# Substitutions in a helical minibinder against an Actinomycetota SRPBCC protein

The starting design was a 66-residue minibinder that laid two helices across an SRPBCC family protein from Actinomycetota.

Target sequence: MTDTPALTLRFDFDWQPSYRRAAWPFGITPRRAWVEVGDVQLTVRFGPWTLSSALDNVTGTDVTGPYAFVKTAGPPHLSFSDRGITFATNGERGLCVSFRDPVPGIDPTRRIRHPGATLTVQDVDGLARALSPRSS

Starting design: SEERREFLRAALEIIASWLRILDRAERRLRRSGGGSPESERSIEELRRELEAEYRFLRRILEEADQ

A model of the two together, with the target as the first chain:
């Protein structure tokens, strides 16, 4: 039987210098921030934080932006109105990923769950395609 | 109601932990003498924002207490 590797697509964040400076106190660096789409799971690493979801839990995506620096730089930004979480590294564009069942992210006690996550990756369109359902 | 109160308490704890992270970062920059004006201004701006959010959410939690 041939070794069949699980296809894992890696998406790096798109870093603007001002965002990079605001992020370093929280341990968020380009090396410790990425998005992976595997066979069945989406995984987001953002410094000390990890957010994961099953791919069949993703209900849709939207391209969003621009973003105000003051509201998105530094630690992940929690929306208090809808509990969405934003992992921003630039103020231009990102992909907002929606979840059917909210997932934990920044709360180590798992009391806060996020129905969506915004990810400012370099290849926004590629991530959107990777999260789209495939039909045969 | 109770779910909203639990959310607000968790959010306040997270903000408090982030403020402690900023305090430690500021102390490191002061001791090393290596902080740039931009870095020091960024930490102060973030602190001001987080403190304002902390006060806002605490006020909302107190109102939810009836």
């Amino acid at each position: 039987m041939t070794d069949t590797p699980a296809l894992t697509l890696r998406f790096d964040f798109d870093w603007q210098p001002s965002y990079r400076r605001a992020a370093w106190p929280f341990g968020i660096t380009p090396r410790r921030a990425w998005v992976e789409v595997g066979d069945v799971q989406l995984t987001v690493r953002f410094g000390p934080w990890t957010l994961s979801s099953a791919l069949d839990n993703v209900t849709g995506t939207d391209v969003t932006g621009p973003y105000a620096f003051v509201k998105t730089a530094g630690p992940p930004h929690l929306s208090f109105s809808d509990r969405g979480i934003t992992f921003a590294t630039n103020g231009e564009r990102g992909l907002c990923v929606s979840f059917r069942d909210p997932v934990p992210g920044i709360d180590p006690t798992r009391r806060i769950r996020h129905p969506g996550a915004t990810l400012t990756v370099q290849d926004v369109d590629g991530l959107a395609r990777a999260l789209s359902p495939r039909s045969s | 109601s109770e779910e909203r109160r639990e959310f607000l308490r968790a959010a306040l704890e997270i903000i408090a932990s982030w403020l402690r992270i900023l305090d430690r970062a500021e102390r490191r920059l002061r001791r090393s003498g290596g902080g740039s004006p931009e870095s020091e201004r960024s930490i102060e701006e973030l602190r001001r924002e987080l403190e304002a959010e902390y006060r806002f959410l605490r006020r909302i939690l107190e109102e939810a207490d009836q």

All structures and binding effects were computed, and none was measured.

In helix 1, binder F7 sat against target L78, F80, R83 and I112, and binder I14 against target I106 and D107. Farther along, binder W18, I21, L22 and A25 covered the loop around target P25 and F26. Helix 2 placed L46 against target A22 and G74, E49 against target V70, and E53 and L57 against target F80. Each round modified the best design so far, called the parent, and was compared with it.

## Round 1: W18D and S39Y

Binder W18 lay against target F26, W49, P75, P76 and I106, while S39 in helix 2 grazed target W24. Together, W18D and S39Y were predicted to improve binding greatly, and both were kept.

D18 retained target F26 and P75, Y39 rested on target R21, and binder I15 reached target F80. Removing the bulky indole may have let the helices settle differently, and tyrosine packs well against arginine, but neither effect was isolated.

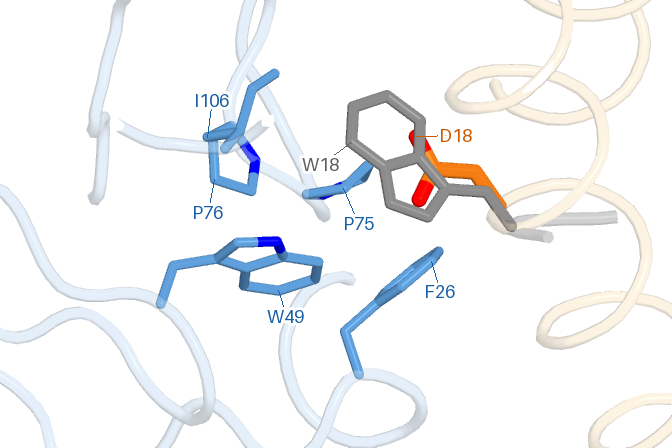
W18D beside target F26, W49, P75, P76 and I106, with the old side chain gray, the new one orange and target residues blue. Only one of the repeated predictions is pictured each time, with dashes for its possible hydrogen bonds; the text follows the consensus of the predictions, so the two can differ.

## Round 2: A11V and Y39V

A11V enlarged a helix 1 residue that brushed target L78 and I112, and Y39V removed the ring lying on target R21. The predicted loss was large, and the parent stayed.

The variant could not be placed reliably on the target. Crowding at position 11 or loss of the tyrosine could have been responsible.

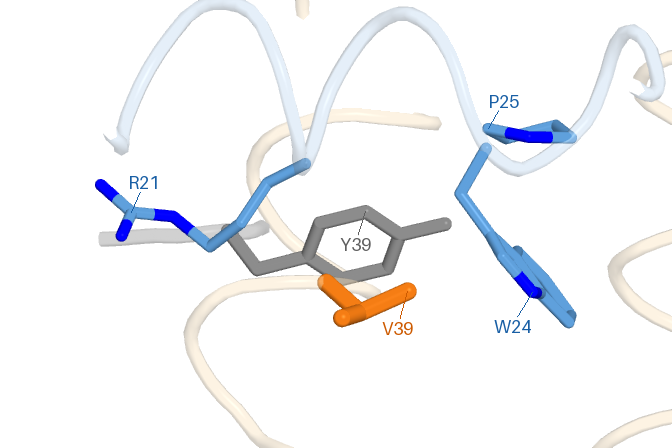
Y39V near target R21, W24 and P25.

## Round 3: F7I and L46A

Binder F7 contacted target L78, F80, R83 and I112, and binder L46 touched target A73. Shrinking both, with F7I and L46A, was predicted to impair binding severely.

No dependable pose emerged. Each helix had given up nonpolar surface, which plausibly loosened the fit.

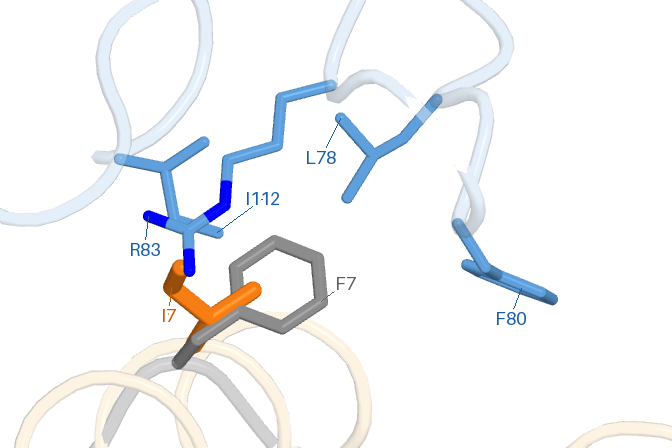
F7I laid onto the parent's pose, with target L78, F80, R83 and I112.

## Round 4: A11I and E38W

A11I and E38W enlarged two residues with only light contacts, the first to target L78 and I112 and the second to target R21. A large predicted loss followed.

The binder's placement was uncertain. As with valine, a branched side chain may not have fitted at position 11, though the tryptophan could also have interfered.

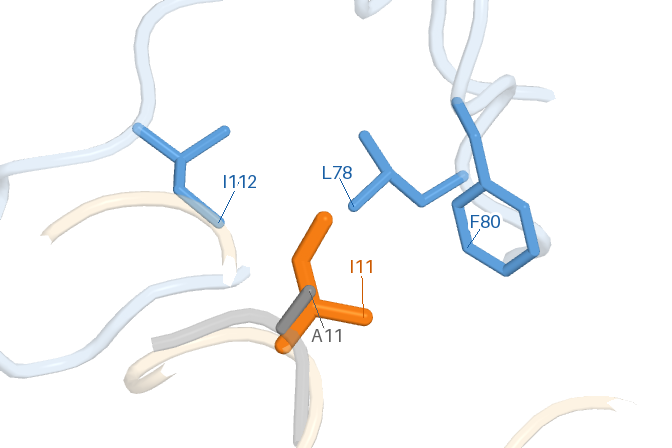
A11I laid onto the parent's pose, with target L78, F80 and I112.

## Round 5: F7M and Y39D

F7M replaced the ring among target L78, F80, R83 and I112, and Y39D replaced the ring on target R21. This pair was predicted to impair binding sharply.

There was no trustworthy pose to inspect. Any attraction between aspartate and the target arginine apparently fell short of replacing the lost aromatic packing.

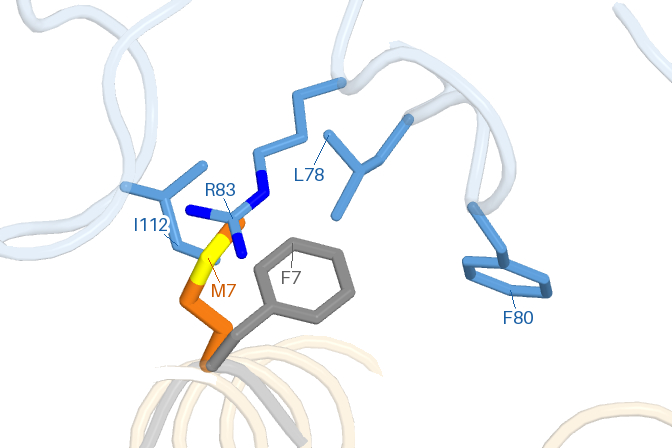
F7M overlaid on the parent's pose, among target L78, F80, R83 and I112.

## Round 6: I14L and L57N

Binder I14 leaned on target I106 and D107, and binder L57 on target F80. I14L with L57N brought a predicted loss and was set aside.

L14 touched target L78, D107 and P108 but no longer I106. N57 stayed on target F80, which binder L8 also reached. Leucine's different branching may have suited the loop less well, or the polar amide may have been a poorer partner for the ring.

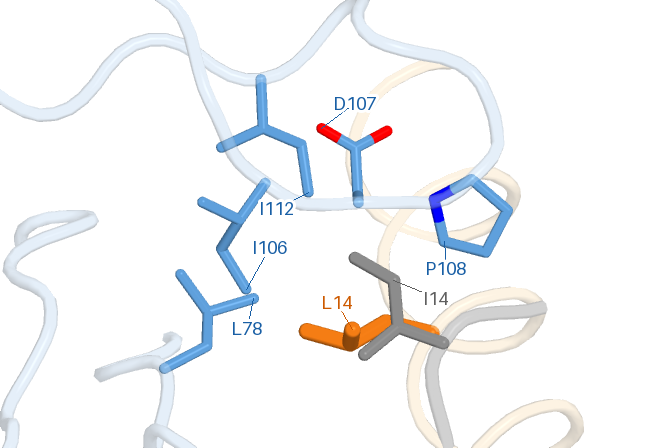
I14L with target L78, I106, D107, P108 and I112.

## Round 7: L8F and A10I

In helix 1, L8 had no consistent target contact and A10 touched only target I112. L8F and A10I gave a predicted gain, and this variant became the parent.

I10 spanned target D107, R111 and I112, whereas F8 still lacked a steady partner. Fuller packing against that loop seemed the likelier cause, although an indirect contribution from F8 remained possible.

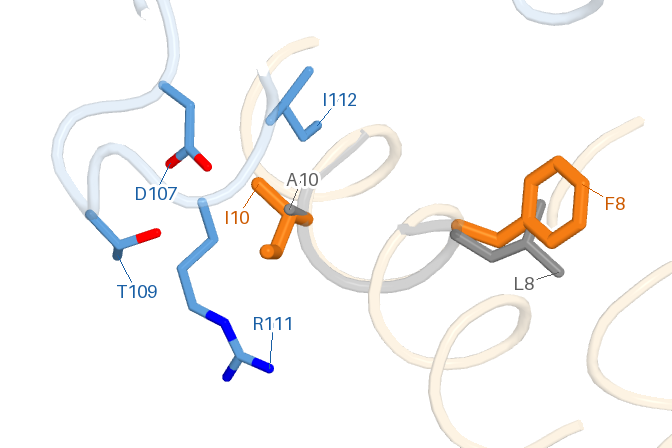
A10I and L8F, with target D107, T109, R111 and I112.

## Round 8: I21A and E49W

I21A shortened a side chain covering target P25 and F26. E49W replaced a glutamate that lay along target V70 and K71 and formed a salt bridge with the lysine. The result was a large predicted loss.

A21 held only target F26, and the new tryptophan touched target V70 and K71 without the charge pair. Reduced packing, the missing salt bridge or both probably accounted for it.

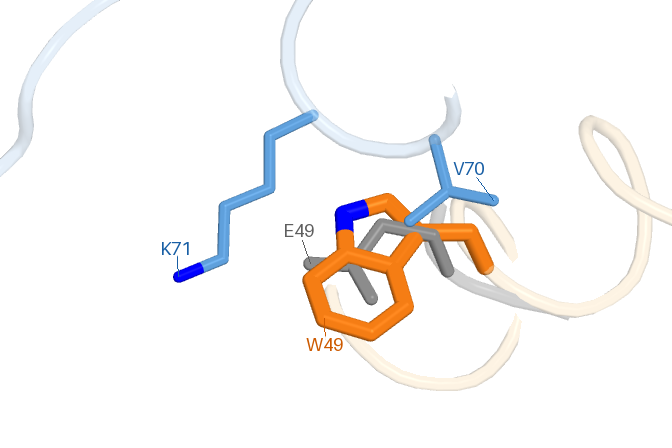
E49W beside target V70 and K71.

## Round 9: I10V and I43V

I10V and I43V each removed one carbon, from residues contacting target D107, R111 and I112 and target P25, respectively. Predicted binding was essentially unchanged, so the parent was retained.

V10 kept target D107 and I112, while V43 only skimmed target P25. Binder Y39 picked up target P25 and binder L46 met target P75, perhaps compensating for the trimming.

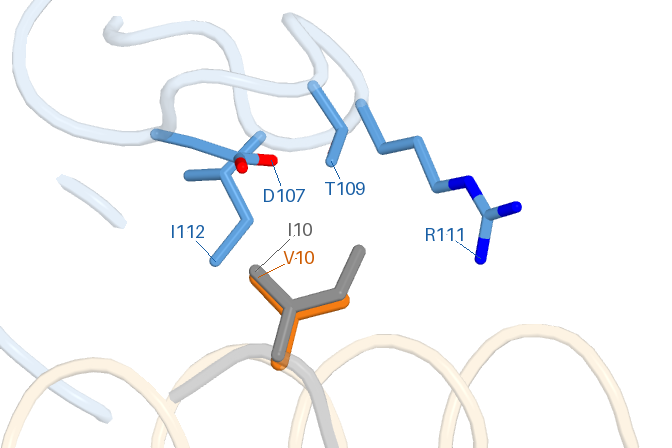
I10V with target D107, T109, R111 and I112.

## Round 10: L46W and F56V

In helix 2, L46 touched target A73 and F56 rested on target F80. L46W combined with F56V was predicted to impair binding greatly.

W46 contacted target A22, P25, F26, A73, G74 and P75 and hydrogen-bonded to the A22 backbone. However, V56 had no steady contact, and binder I21, Y39 and E49 lost target P25, R21 and V70, respectively. Binder E13 also approached the like-charged target D107. The indole may have shifted the binder, so that its extra contacts came at a cost elsewhere, though losing F56 could have mattered too.

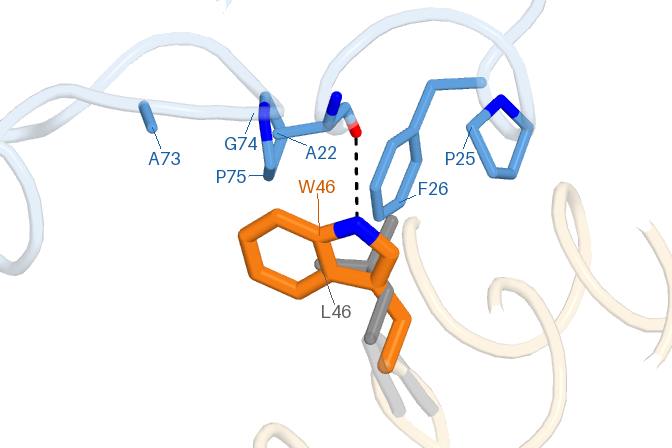
L46W with target A22, P25, F26, A73, G74 and P75, the old binder laid onto the new pose.

## Round 11: I10D and A25W

I10D put a charge where isoleucine had met target D107, R111 and I112, and A25W added bulk where alanine had met target P25. The predicted loss was severe.

Modelling gave no reliable arrangement. Aspartate may have been repelled by target D107, or tryptophan may have been too large beside the proline.

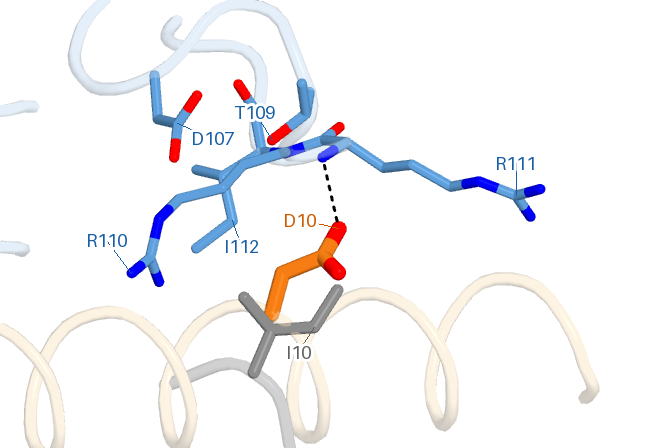
I10D near target D107, T109, R110, R111 and I112.

## Round 12: S42F and L57M

Binder S42 sat against target F69, and binder L57 against target F80. S42F and L57M were predicted to impair binding and were not kept.

F42 reached target R21, A22 and F69, M57 remained on target F80, and binder Y39 gained a hydrogen bond to the target R21 backbone. Yet binder I21, L46 and E49 lost packing with target P25, A73 and K71, respectively, suggesting that the new ring displaced established contacts.

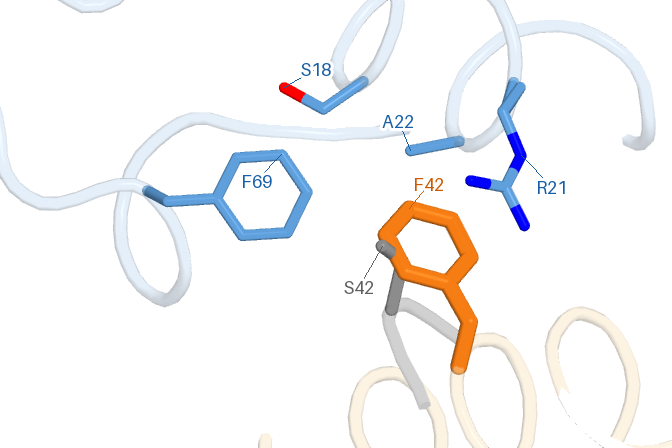
S42F with target S18, R21, A22 and F69.

## Round 13: A11I and E53M

A11I enlarged the alanine lightly touching target L78, F80 and I112, while E53M removed a charge lying against target F80. Together they produced a large predicted loss.

The pose was unresolved. Every branched replacement of binder A11 had now ended this way, each with a different companion, which pointed to limited room without proving it.

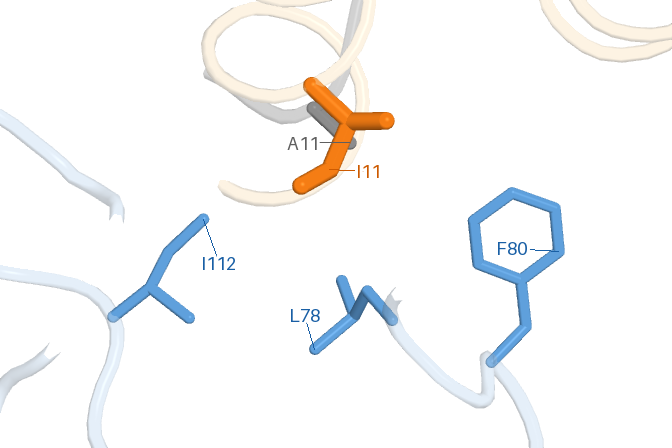
A11I beside target L78, F80 and I112.

## Round 14: F7M and E49N

F7M altered the contact with target L78, F80, R83 and I112, and E49N neutralized the glutamate on target V70 and K71. These substitutions were predicted to impair binding heavily.

M7 kept only target R83 and I112. N49 touched target V70 and hydrogen-bonded to its backbone, but the salt bridge was gone, and binder L46 left target A73. Methionine apparently could not cover the ring's footprint, and the lost charge pair may have added to the cost.

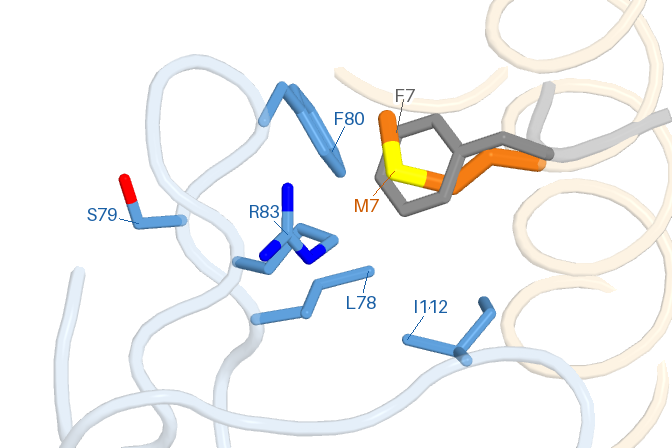
F7M with target L78, S79, F80, R83 and I112.

## Round 15: A25E and E45T

Binder A25 lay on target P25, while binder E45 grazed target F69 and V70. A25E and E45T were predicted to improve binding, and both were carried forward.

E25 stayed on the proline and T45 settled against target F69. Binder Y39 added target P25, and binder L46 added target G74. The compact threonine may have let helix 2 sit closer, although its effect was not separated from that of E25.

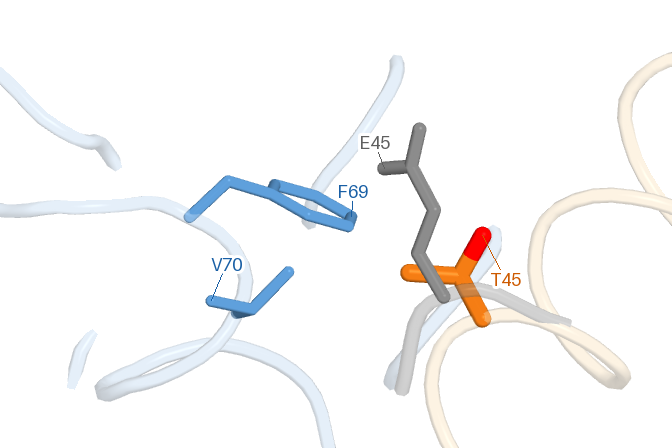
E45T beside target F69 and V70.

## Round 16: E53D and F56R

E53D and F56R changed two helix 2 residues that both rested on target F80. There was no clear predicted gain or loss, and the parent stood.

D53 maintained its contact, R56 only brushed the ring, and binder E49 lost its packing with target K71. This edge seemed tolerant, which suggested that L46W had been the larger problem in round 10.

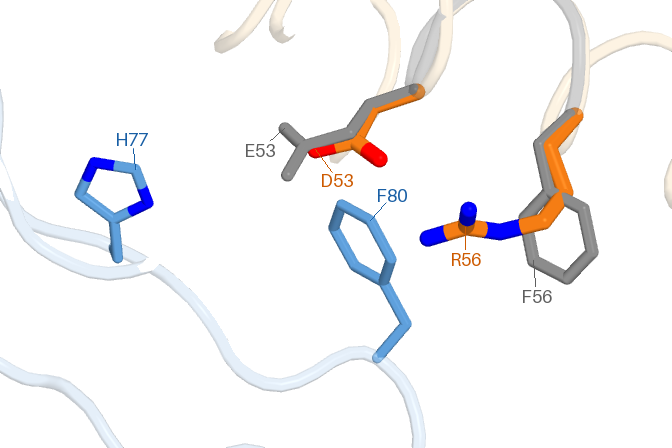
E53D and F56R with target H77 and F80.

## Round 17: F7M and I21T

F7M removed the ring contacting target L78, F80, R83 and I112, and I21T made the residue over target P25 and F26 smaller and more polar. A large predicted loss left the parent in place.

No convincing pose was found. Weaker nonpolar packing at two separate points along helix 1 was a plausible cause.

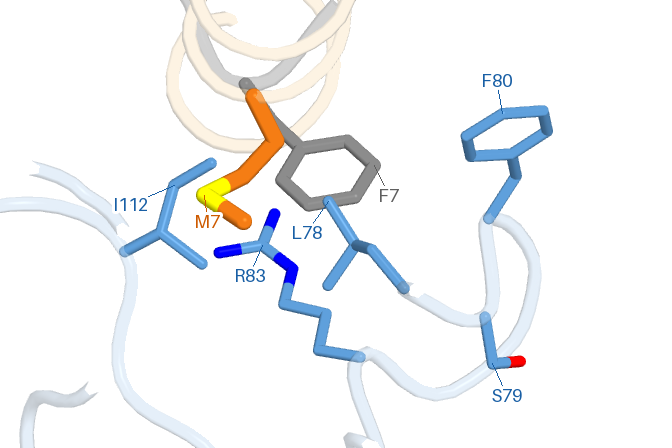
F7M laid onto the parent's pose, with target L78, S79, F80, R83 and I112.

## The final design

The best design came from round 15 and carried L8F, A10I, W18D, A25E, S39Y and E45T. It showed a large predicted gain over the start, and its interface was modelled with confidence.

Final sequence: SEERREFFRIALEIIASDLRILDREERRLRRSGGGSPEYERSIETLRRELEAEYRFLRRILEEADQ

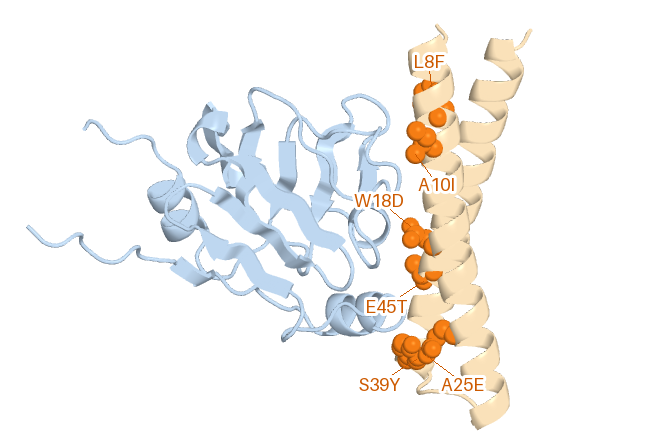
The final complex, with the target pale blue, the binder pale orange and side chains that differ from the start as orange spheres.

## What this target wants from a binder

Because substitutions came in pairs, preferences at single positions remained inferences. In helix 1, the predictions favored phenylalanine at position 7 against target L78, F80, R83 and I112, with a small alanine nearby at 11. They favored isoleucine or valine at 10 and isoleucine at 14 along the loop around target D107. Over target P25 and F26, isoleucine suited position 21, while position 18 did not need a large aromatic.

In helix 2, the predictions favored tyrosine at 39 against target R21, W24 and P25, compact residues at 42 and 45 near target F69, leucine at 46 beside target A73, and glutamate at 49 paired with target K71. Around target F80, binder positions 53 and 56 tolerated aspartate and arginine, while leucine remained the preferred residue at 57.

The changes to avoid, on these predictions, were replacing binder F7 or Y39, branching at 11, an acid at 10, shrinking 21, neutralizing 49 and adding large aromatics at 42 or 46. Modest additions that preserved the seating of both helices fared better than bulky ones that gained local contacts while losing others.